The target is a bacterial S-adenosylmethionine decarboxylase, an enzyme of polyamine biosynthesis. The site considered here consists of helices and adjoining loops, with many acidic side chains and several hydrophobic ones.

Target sequence: MSYGTELIIDLYKCDESKFTRESIKDWLDELCELIDMEQEDLHFWDYEDVPESEIPYDQPHLIGTSAVQFITTSDIVIHTLEILKEAYINIFTCKDLDSIKAVTFTKDWFGAGQYEYQTIFRGRKSKI

Starting antibody Fv: VH: QVQLQESGPGLVKPSETLSLTCTVSGFSVTSYGNHWVRQAPGKGLEWLGVILTKGTTYYNTPFTSRLTISVDTSKNQFSLKLSSVTAADTAVYYCARAEKEALEHWGQGTLVTVSS VL: EIVLTQSPDFQSVTPKEKVTITCRASQSVSKYLHWYQQKPDQSPKLLIKHASQLESGIPSRFSGSGSGTDFTLTINSLEAEDAATYYCQQNQGLELTFGQGTKLEIK

In silico complex, binder last:
């Protein structure tokens, strides 16, 4: 038995109108209810407070909103890229995780036209 | 105390729309996933759909073209509309709340008969 | 779609005996399988969640086991009040399905 699970979700051809802080917060609230995760602090990073002239629009891989949702049993991270219409998600938890539910809900929320996911088990010598 | 109570007409004519409301108490209708399940007389349980806490809906595939589940937060209610009904839609309709992935709380059910 | 097949469809059993009911899934549902009891003219009642977790207030004579595709509900020392129809239900992902039911009579 490993320490836990890391679910990696890569989304392509998304609806970038869903990449707002408000939409990401709503997604996290619903996702955590669906997969039975208790939320703690939520932190965002984007260019909201950065002067327009300093935003690197010519580097599409830098343009987006990132968030970290701490949960009692580890964390959820998302990086959205609004120009590329892509999103990259990690769900890391020591609690049991319904990966199919998480992937299906997440791809539907962001309107992904294509997606990939992978599950990695974390920890060694893990037989509890 | 958590309670769910179905209400609506017990008789619906074929081709019309079946409309039911579930009134919930002891919790906010937006705090949990809320489900509709039905049971035809003498038959097993059939899941119809769910409305999630932010309004996203998932429907059982055969019903996707006819089924609408919605919420009214001001009345602490969620609703079912099933269009173009036939005698095959005669059933007891249950509302239920999911908690940690199981349907832990159920209404008492209401019989809807589609007469033709 | 994940199909749940219960066995048997019907069972008539003497009081105080052990009863087993099986539920077989068409593909793995991990531990996301639940058991319900439904008495005539009543709503279903959750007995066991996540294959083996007994709900609060359910008698300890009920137990569940299994994971993946094969699951069992067990009633040790059957009581007269246990006459009911029993359903398994899965919710791996966002689609829910129920088994066809197992009717249990006491006699």
């Amino acid at each position: 038995m490993s320490y836990g699970t890391e679910l990696i979700i890569d989304l392509y051809k998304c609806d970038e109108s869903k990449f707002t802080r408000e939409s990401i917060k709503d997604w996290l609230d619903e996702l955590c209810e669906l997969i039975d995760m208790e939320q703690e602090d939520l932190h965002f990073w984007d260019y909201e407070d950065v002067p327009e002239s300093e935003i690197p629009y010519d580097q599409p891989h830098l343009i987006g909103t990132s968030a970290v949702q701490f949960i009692t049993t580890s964390d959820i991270v998302i990086h959205t890229l609004e120009i590329l219409k892509e999103a990259y998600i990690n769900i890391f938890t020591c609690k049991d995780l319904d990966s199919i539910k998480a992937v299906t809900f997440t791809k539907d929320w962001f309107g992904a036209g294509q997606y990939e996911y992978q599950t990695i088990f974390r920890g060694r010598k893990s037989k509890i | 105390q958590v309670q769910l109570q179905e209400s609506g007409p017990g008789l619906v004519k074929p081709s019309e729309t079946l409309s039911l409301t579930c009134t919930v108490s002891g919790f906010s209708v937006t705090s949990y996933g809320n489900h509709w399940v039905r049971q035809a007389p003498g038959k097993g349980l059939e899941w119809l759909g769910v409305i999630l806490t932010k309004g996203t809906t998932y429907y059982n595939t055969p019903f996707t073209s006819r089924l609408t589940i919605s919420v009214d937060t001001s009345k602490n209610q969620f609703s079912l509309k099933l269009s173009s009904v036939t005698a095959a839609d005669t059933a007891v309709y249950y509302c239920a709340r999911a908690e940690k992935e199981a349907l832990e709380h159920w209404g008492q059910g209401t019989l809807v008969t589609v007469s033709s | 779609e994940i199909v749940l097949t219960q066995s048997p469809d019907f069972q008539s059993v003497t009081p105080k005996e052990k009863v087993t009911i099986t539920c077989r899934a068409s593909q793995s549902v991990s531990k996301y399988l639940h058991w319900y009891q439904q008495k005539p003219d009543q709503s279903p009642k959750l007995l066991i969640k996540h294959a083996s977790q007994l709900e609060s207030g359910i008698p300890s004579r009920f137990s569940g086991s299994g994971s993946g595709t094969d699951f069992t509900l067990t009633i040790n020392s059957l009581e007269a009040e246990d006459a009911a129809t029993y359903y398994c239900q899965q919710n791996q992902g966002l689609e829910l399905t129920f088994g066809q039911g197992t009717k249990l009579e006491i006699k």

The prefixes H: and L: mark the antibody's heavy and light chains, and unprefixed residues belong to the target. Numbering is sequential along each chain. All structures are computed, and every statement about binding is a prediction from a modeled interface, not a measurement. Each variant is compared with its parent, the best design so far.

The first substitution is H:K54T, in CDR-H2. H:Lys54 forms salt bridges with Asp26 and Asp29, rests against Glu30 and Trp109, and hydrogen-bonds to Glu30 through its backbone. By the model, the variant is far less likely to bind. No reliable pose emerges, but a short, neutral threonine presumably cannot replace a long, positive side chain among these acids.

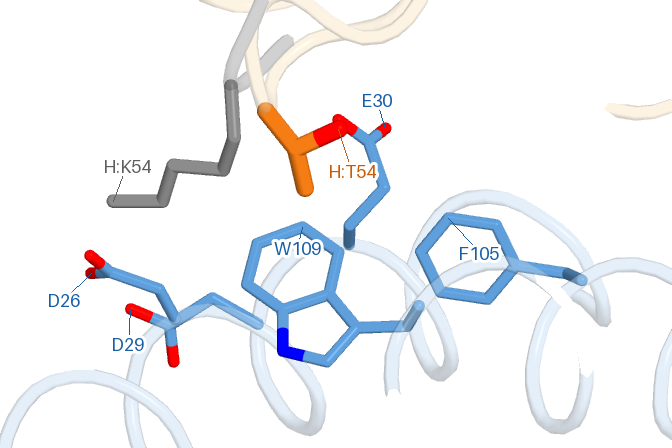
H:K54T overlaid on the parent's pose, with the old side chain in gray, the new one in orange, and target residues including Asp26, Asp29 and Glu30 in blue. Throughout, dashed lines are the polar contacts of just the one model drawn; the discussion ignores those that don't recur across predictions.

H:T53R alters the adjacent threonine, which hydrogen-bonds to Glu30 through both backbone and side chain. This substitution is expected to hurt severely. The model cannot place the antibody with confidence, and one possible reason is that arginine is too long to reproduce the close fit of a small hydroxyl side chain.

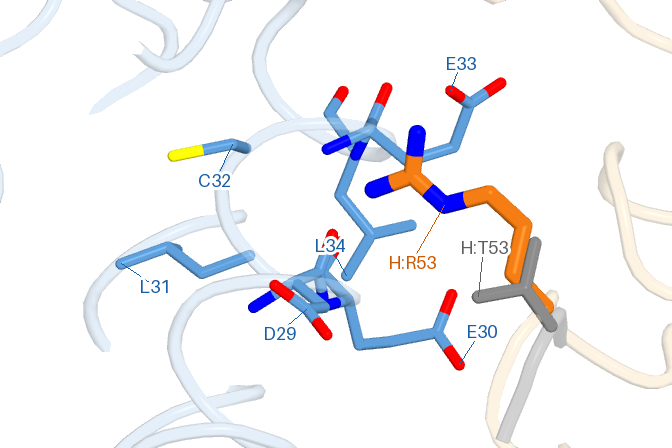
H:T53R overlaid on the parent's pose, near Asp29, Glu30 and Glu33.

In the same loop, H:Y58W replaces a tyrosine that lies against Phe105 and Asp108 and hydrogen-bonds to the latter. Predicted binding falls sharply, and the complex is too uncertain to yield contacts. Tryptophan is larger and lacks the hydroxyl, so it may lose both the fit and the bond.

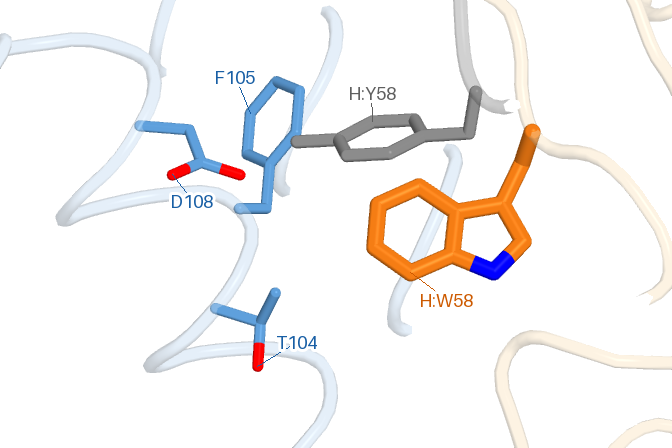
H:Y58W beside Thr104, Phe105 and Asp108.

H:L52Y puts an aromatic ring where leucine nestles against Glu30, Leu34 and Phe105. The model rates this variant much less likely to bind and finds no dependable pose. This largely hydrophobic spot probably has too little room for a rigid ring with a polar tip.

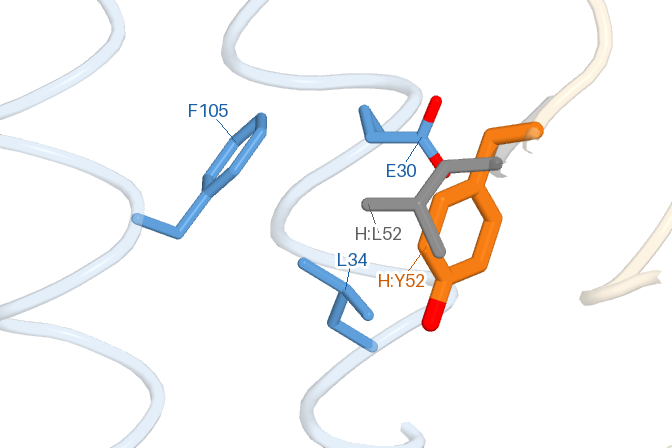
H:L52Y overlaid on the parent's pose, with Glu30, Leu34 and Phe105.

In CDR-H1, H:Y32N replaces a tyrosine that only grazes Glu33. The substitution is expected to help, and the variant becomes the parent. H:Asn32 hydrogen-bonds to Glu33, suggesting that a compact amide meets this carboxylate better than a long ring does. Elsewhere, H:Glu101 gains packing against Asp36 as H:Lys100 loses it, and L:Tyr32 adds a hydrogen bond to the backbone of Leu97.

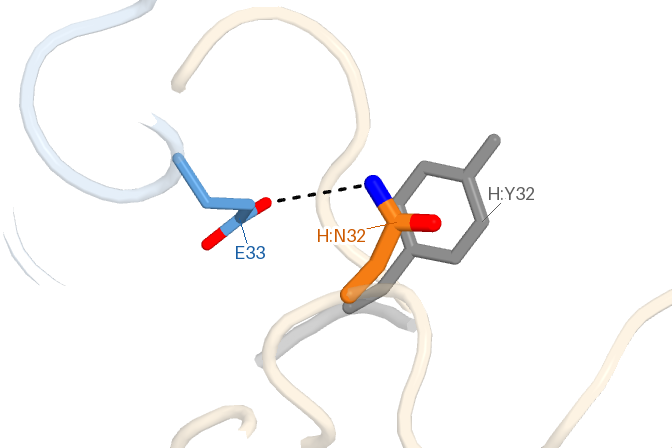
H:Y32N next to Glu33.

H:E101D/L:Y32P changes both chains. H:Glu101, in CDR-H3, forms a salt bridge with Lys101 while touching the like-charged Asp36. L:Tyr32, in CDR-L1, leans on Asp98 and hydrogen-bonds to the backbone of Leu97 and Asp98. Together the substitutions make binding far less likely by the model, leaving no trustworthy pose. Aspartate may fall short of Lys101, and proline cannot supply tyrosine's hydrogen bonds, but their separate effects are unknown.

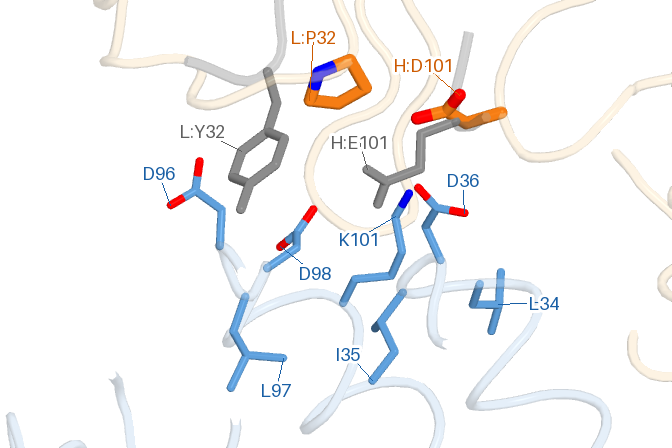
H:E101D/L:Y32P among target residues including Asp36, Leu97, Asp98 and Lys101.

L:Y32G removes only the tyrosine side chain that engages Leu97 and Asp98. The predicted harm is large, and no convincing complex forms. Glycine offers neither ring nor hydroxyl and may also loosen the loop, so this tyrosine appears important in its own right.

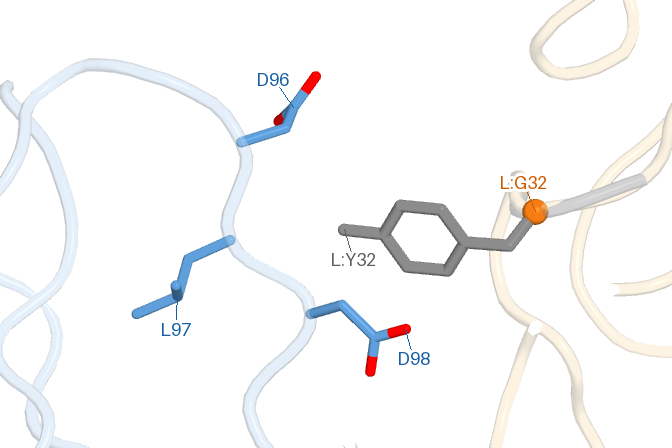
L:Y32G overlaid on the parent's pose, by Asp96, Leu97 and Asp98.

H:E101H exchanges the glutamate between Asp36 and Lys101 for a mostly neutral ring. This variant is less likely to bind, by the model. Histidine still touches Asp36 but loses the salt bridge, which suggests that attraction to Lys101 outweighs repulsion from Asp36. CDR-H2 also shifts: H:Gly55 and H:Thr56 lose hydrogen bonds to Glu30, H:Thr53 gains one while leaving Glu33, and H:Lys54 meets Trp109.

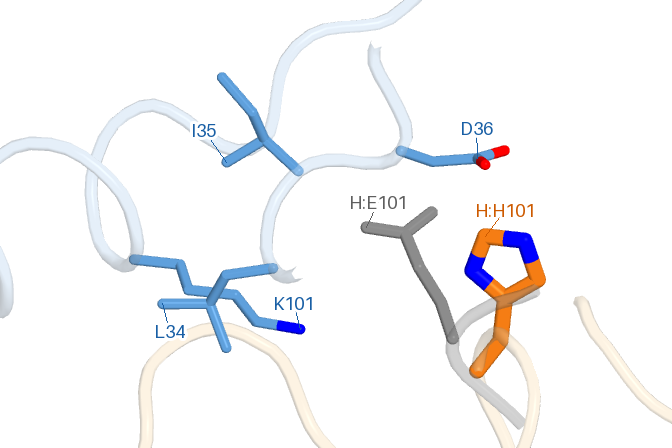
H:E101H with Leu34, Ile35, Asp36 and Lys101.

In CDR-L3, L:Q92F replaces a glutamine that sits against Ile100. The change is expected to hurt badly. Although phenylalanine might seem a natural partner for isoleucine, the model settles on no clear pose. The ring may be too bulky, but there are no contacts to confirm this.

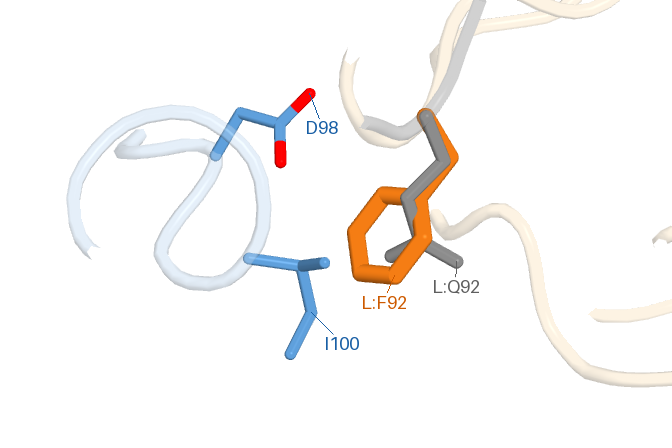
L:Q92F near Asp98 and Ile100.

H:A98T enlarges a CDR-H3 alanine that makes only marginal contact with Glu33. The model finds the variant more likely to bind, so the substitution is carried forward with H:Y32N. Threonine has no persistent contact with the target, and the interface therefore does not explain the gain. An effect on loop shape is possible.

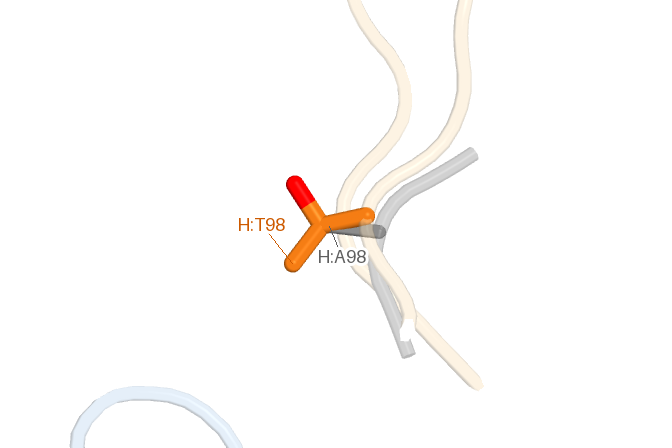
H:A98T, with no target residue close enough to be drawn.

H:T53R/H:K54Y returns to CDR-H2. In this parent, H:Thr53 touches Glu33, H:Lys54 pairs with Asp26 and Asp29, and both backbones bond to Glu30. Binding is predicted to be far less likely. H:Arg53 forms a salt bridge with Glu33 and bonds to the backbone of Asp29, while H:Tyr54 lies along Asp26, Asp29, Glu30 and Trp109 and hydrogen-bonds to Asp29. However, the lysine's salt bridges disappear, as do the bridge from H:Glu101 to Lys101 and the bonds from H:Gly55 and H:Thr56 to Glu30. The new contacts apparently cannot repay these losses.

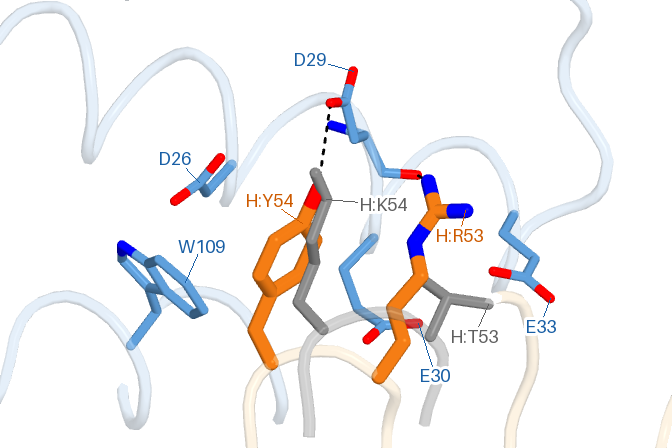
H:T53R/H:K54Y facing Asp26, Asp29, Glu30, Glu33 and Trp109.

H:G33S adds a small side chain to a CDR-H1 glycine that brushes Glu33. The prediction is essentially unchanged, and the parent is retained. Serine hydrogen-bonds to Glu33 through backbone and side chain, and new backbone bonds link H:Thr56 to Glu30 and L:Asn91 to Lys101. Yet H:Asn32 loses its bond to Glu33, so the gains and the loss may cancel.

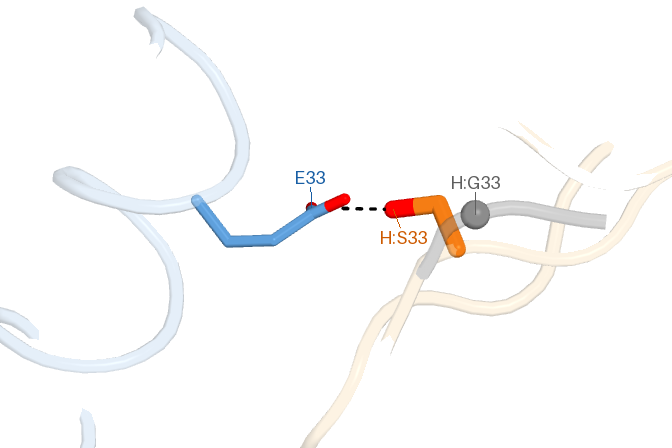
H:G33S alongside Glu33.

H:G33K/L:Y32N replaces the same glycine near Glu33, along with the tyrosine that holds Leu97 and Asp98. The pair is expected to hurt greatly and gives no credible pose. Asparagine may be too short to do tyrosine's job, consistent with the result for L:Y32G, although crowding by the lysine could also contribute.

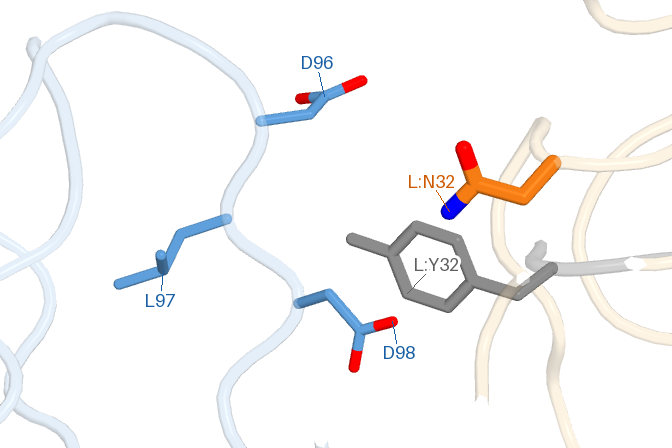
The L:Y32N substitution near Asp96, Leu97 and Asp98.

H:E104L/L:S30E alters a CDR-H3 residue and a CDR-L1 residue, neither in sustained contact with the target. By the model, this variant is more likely to bind, and both substitutions are kept. The new side chains also lack lasting target contacts. However, H:Thr56 now meets Phe105, H:Glu101 meets Ile35, and H:Lys100 trades a salt bridge with Asp36 for packing against it. The benefit is probably indirect and cannot be assigned to either substitution alone.

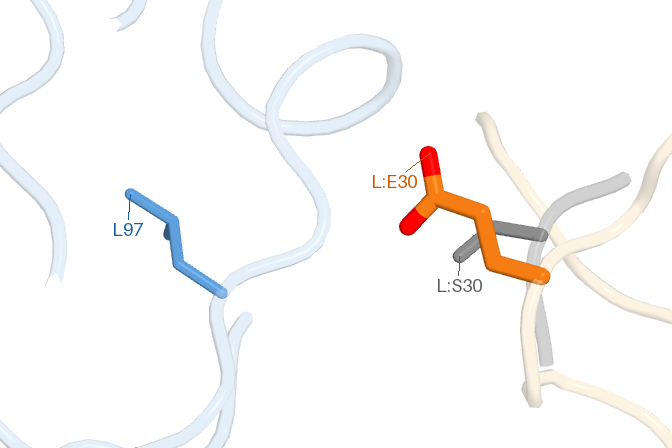
The L:S30E substitution, with Leu97.

The best design overall is H:Y32N/H:A98T/H:E104L/L:S30E. Its interface is modeled with confidence, and it is predicted to be far more likely to bind than the starting antibody.

Final sequence: VH: QVQLQESGPGLVKPSETLSLTCTVSGFSVTSNGNHWVRQAPGKGLEWLGVILTKGTTYYNTPFTSRLTISVDTSKNQFSLKLSSVTAADTAVYYCARTEKEALLHWGQGTLVTVSS VL: EIVLTQSPDFQSVTPKEKVTITCRASQSVEKYLHWYQQKPDQSPKLLIKHASQLESGIPSRFSGSGSGTDFTLTINSLEAEDAATYYCQQNQGLELTFGQGTKLEIK

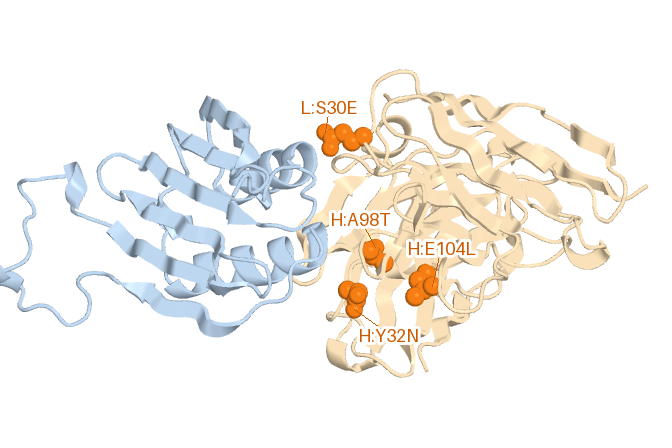
The final complex, with the target in pale blue, the antibody in pale orange, and side chains that differ from the start as orange spheres.

For this target, the predictions favor a CDR-H2 that complements the acidic helix and the hydrophobic patch beside it. That means positive H:Lys54 for Asp26 and Asp29, small polar H:Thr53 at Glu30, aliphatic H:Leu52 against Leu34 and Phe105, and the hydroxyl of H:Tyr58 for Asp108. They also favor a compact hydrogen-bond donor such as H:Asn32 for Glu33, and acidic H:Glu101 opposite Lys101. On the light chain, the model prefers the ring and hydroxyl of L:Tyr32 at Leu97 and Asp98, and L:Gln92 over phenylalanine at Ile100. L:Lys31 pairs with Asp96, the L:Gly93 backbone bonds to Asp98, and L:Leu94 covers Leu34 and Phe105, though none of these was varied.

The predictions argue against adding bulk at established contacts, giving up the salt bridges of H:Lys54 or H:Glu101, or shrinking L:Tyr32. The room for improvement appears instead at loop positions that touch the target lightly or not at all.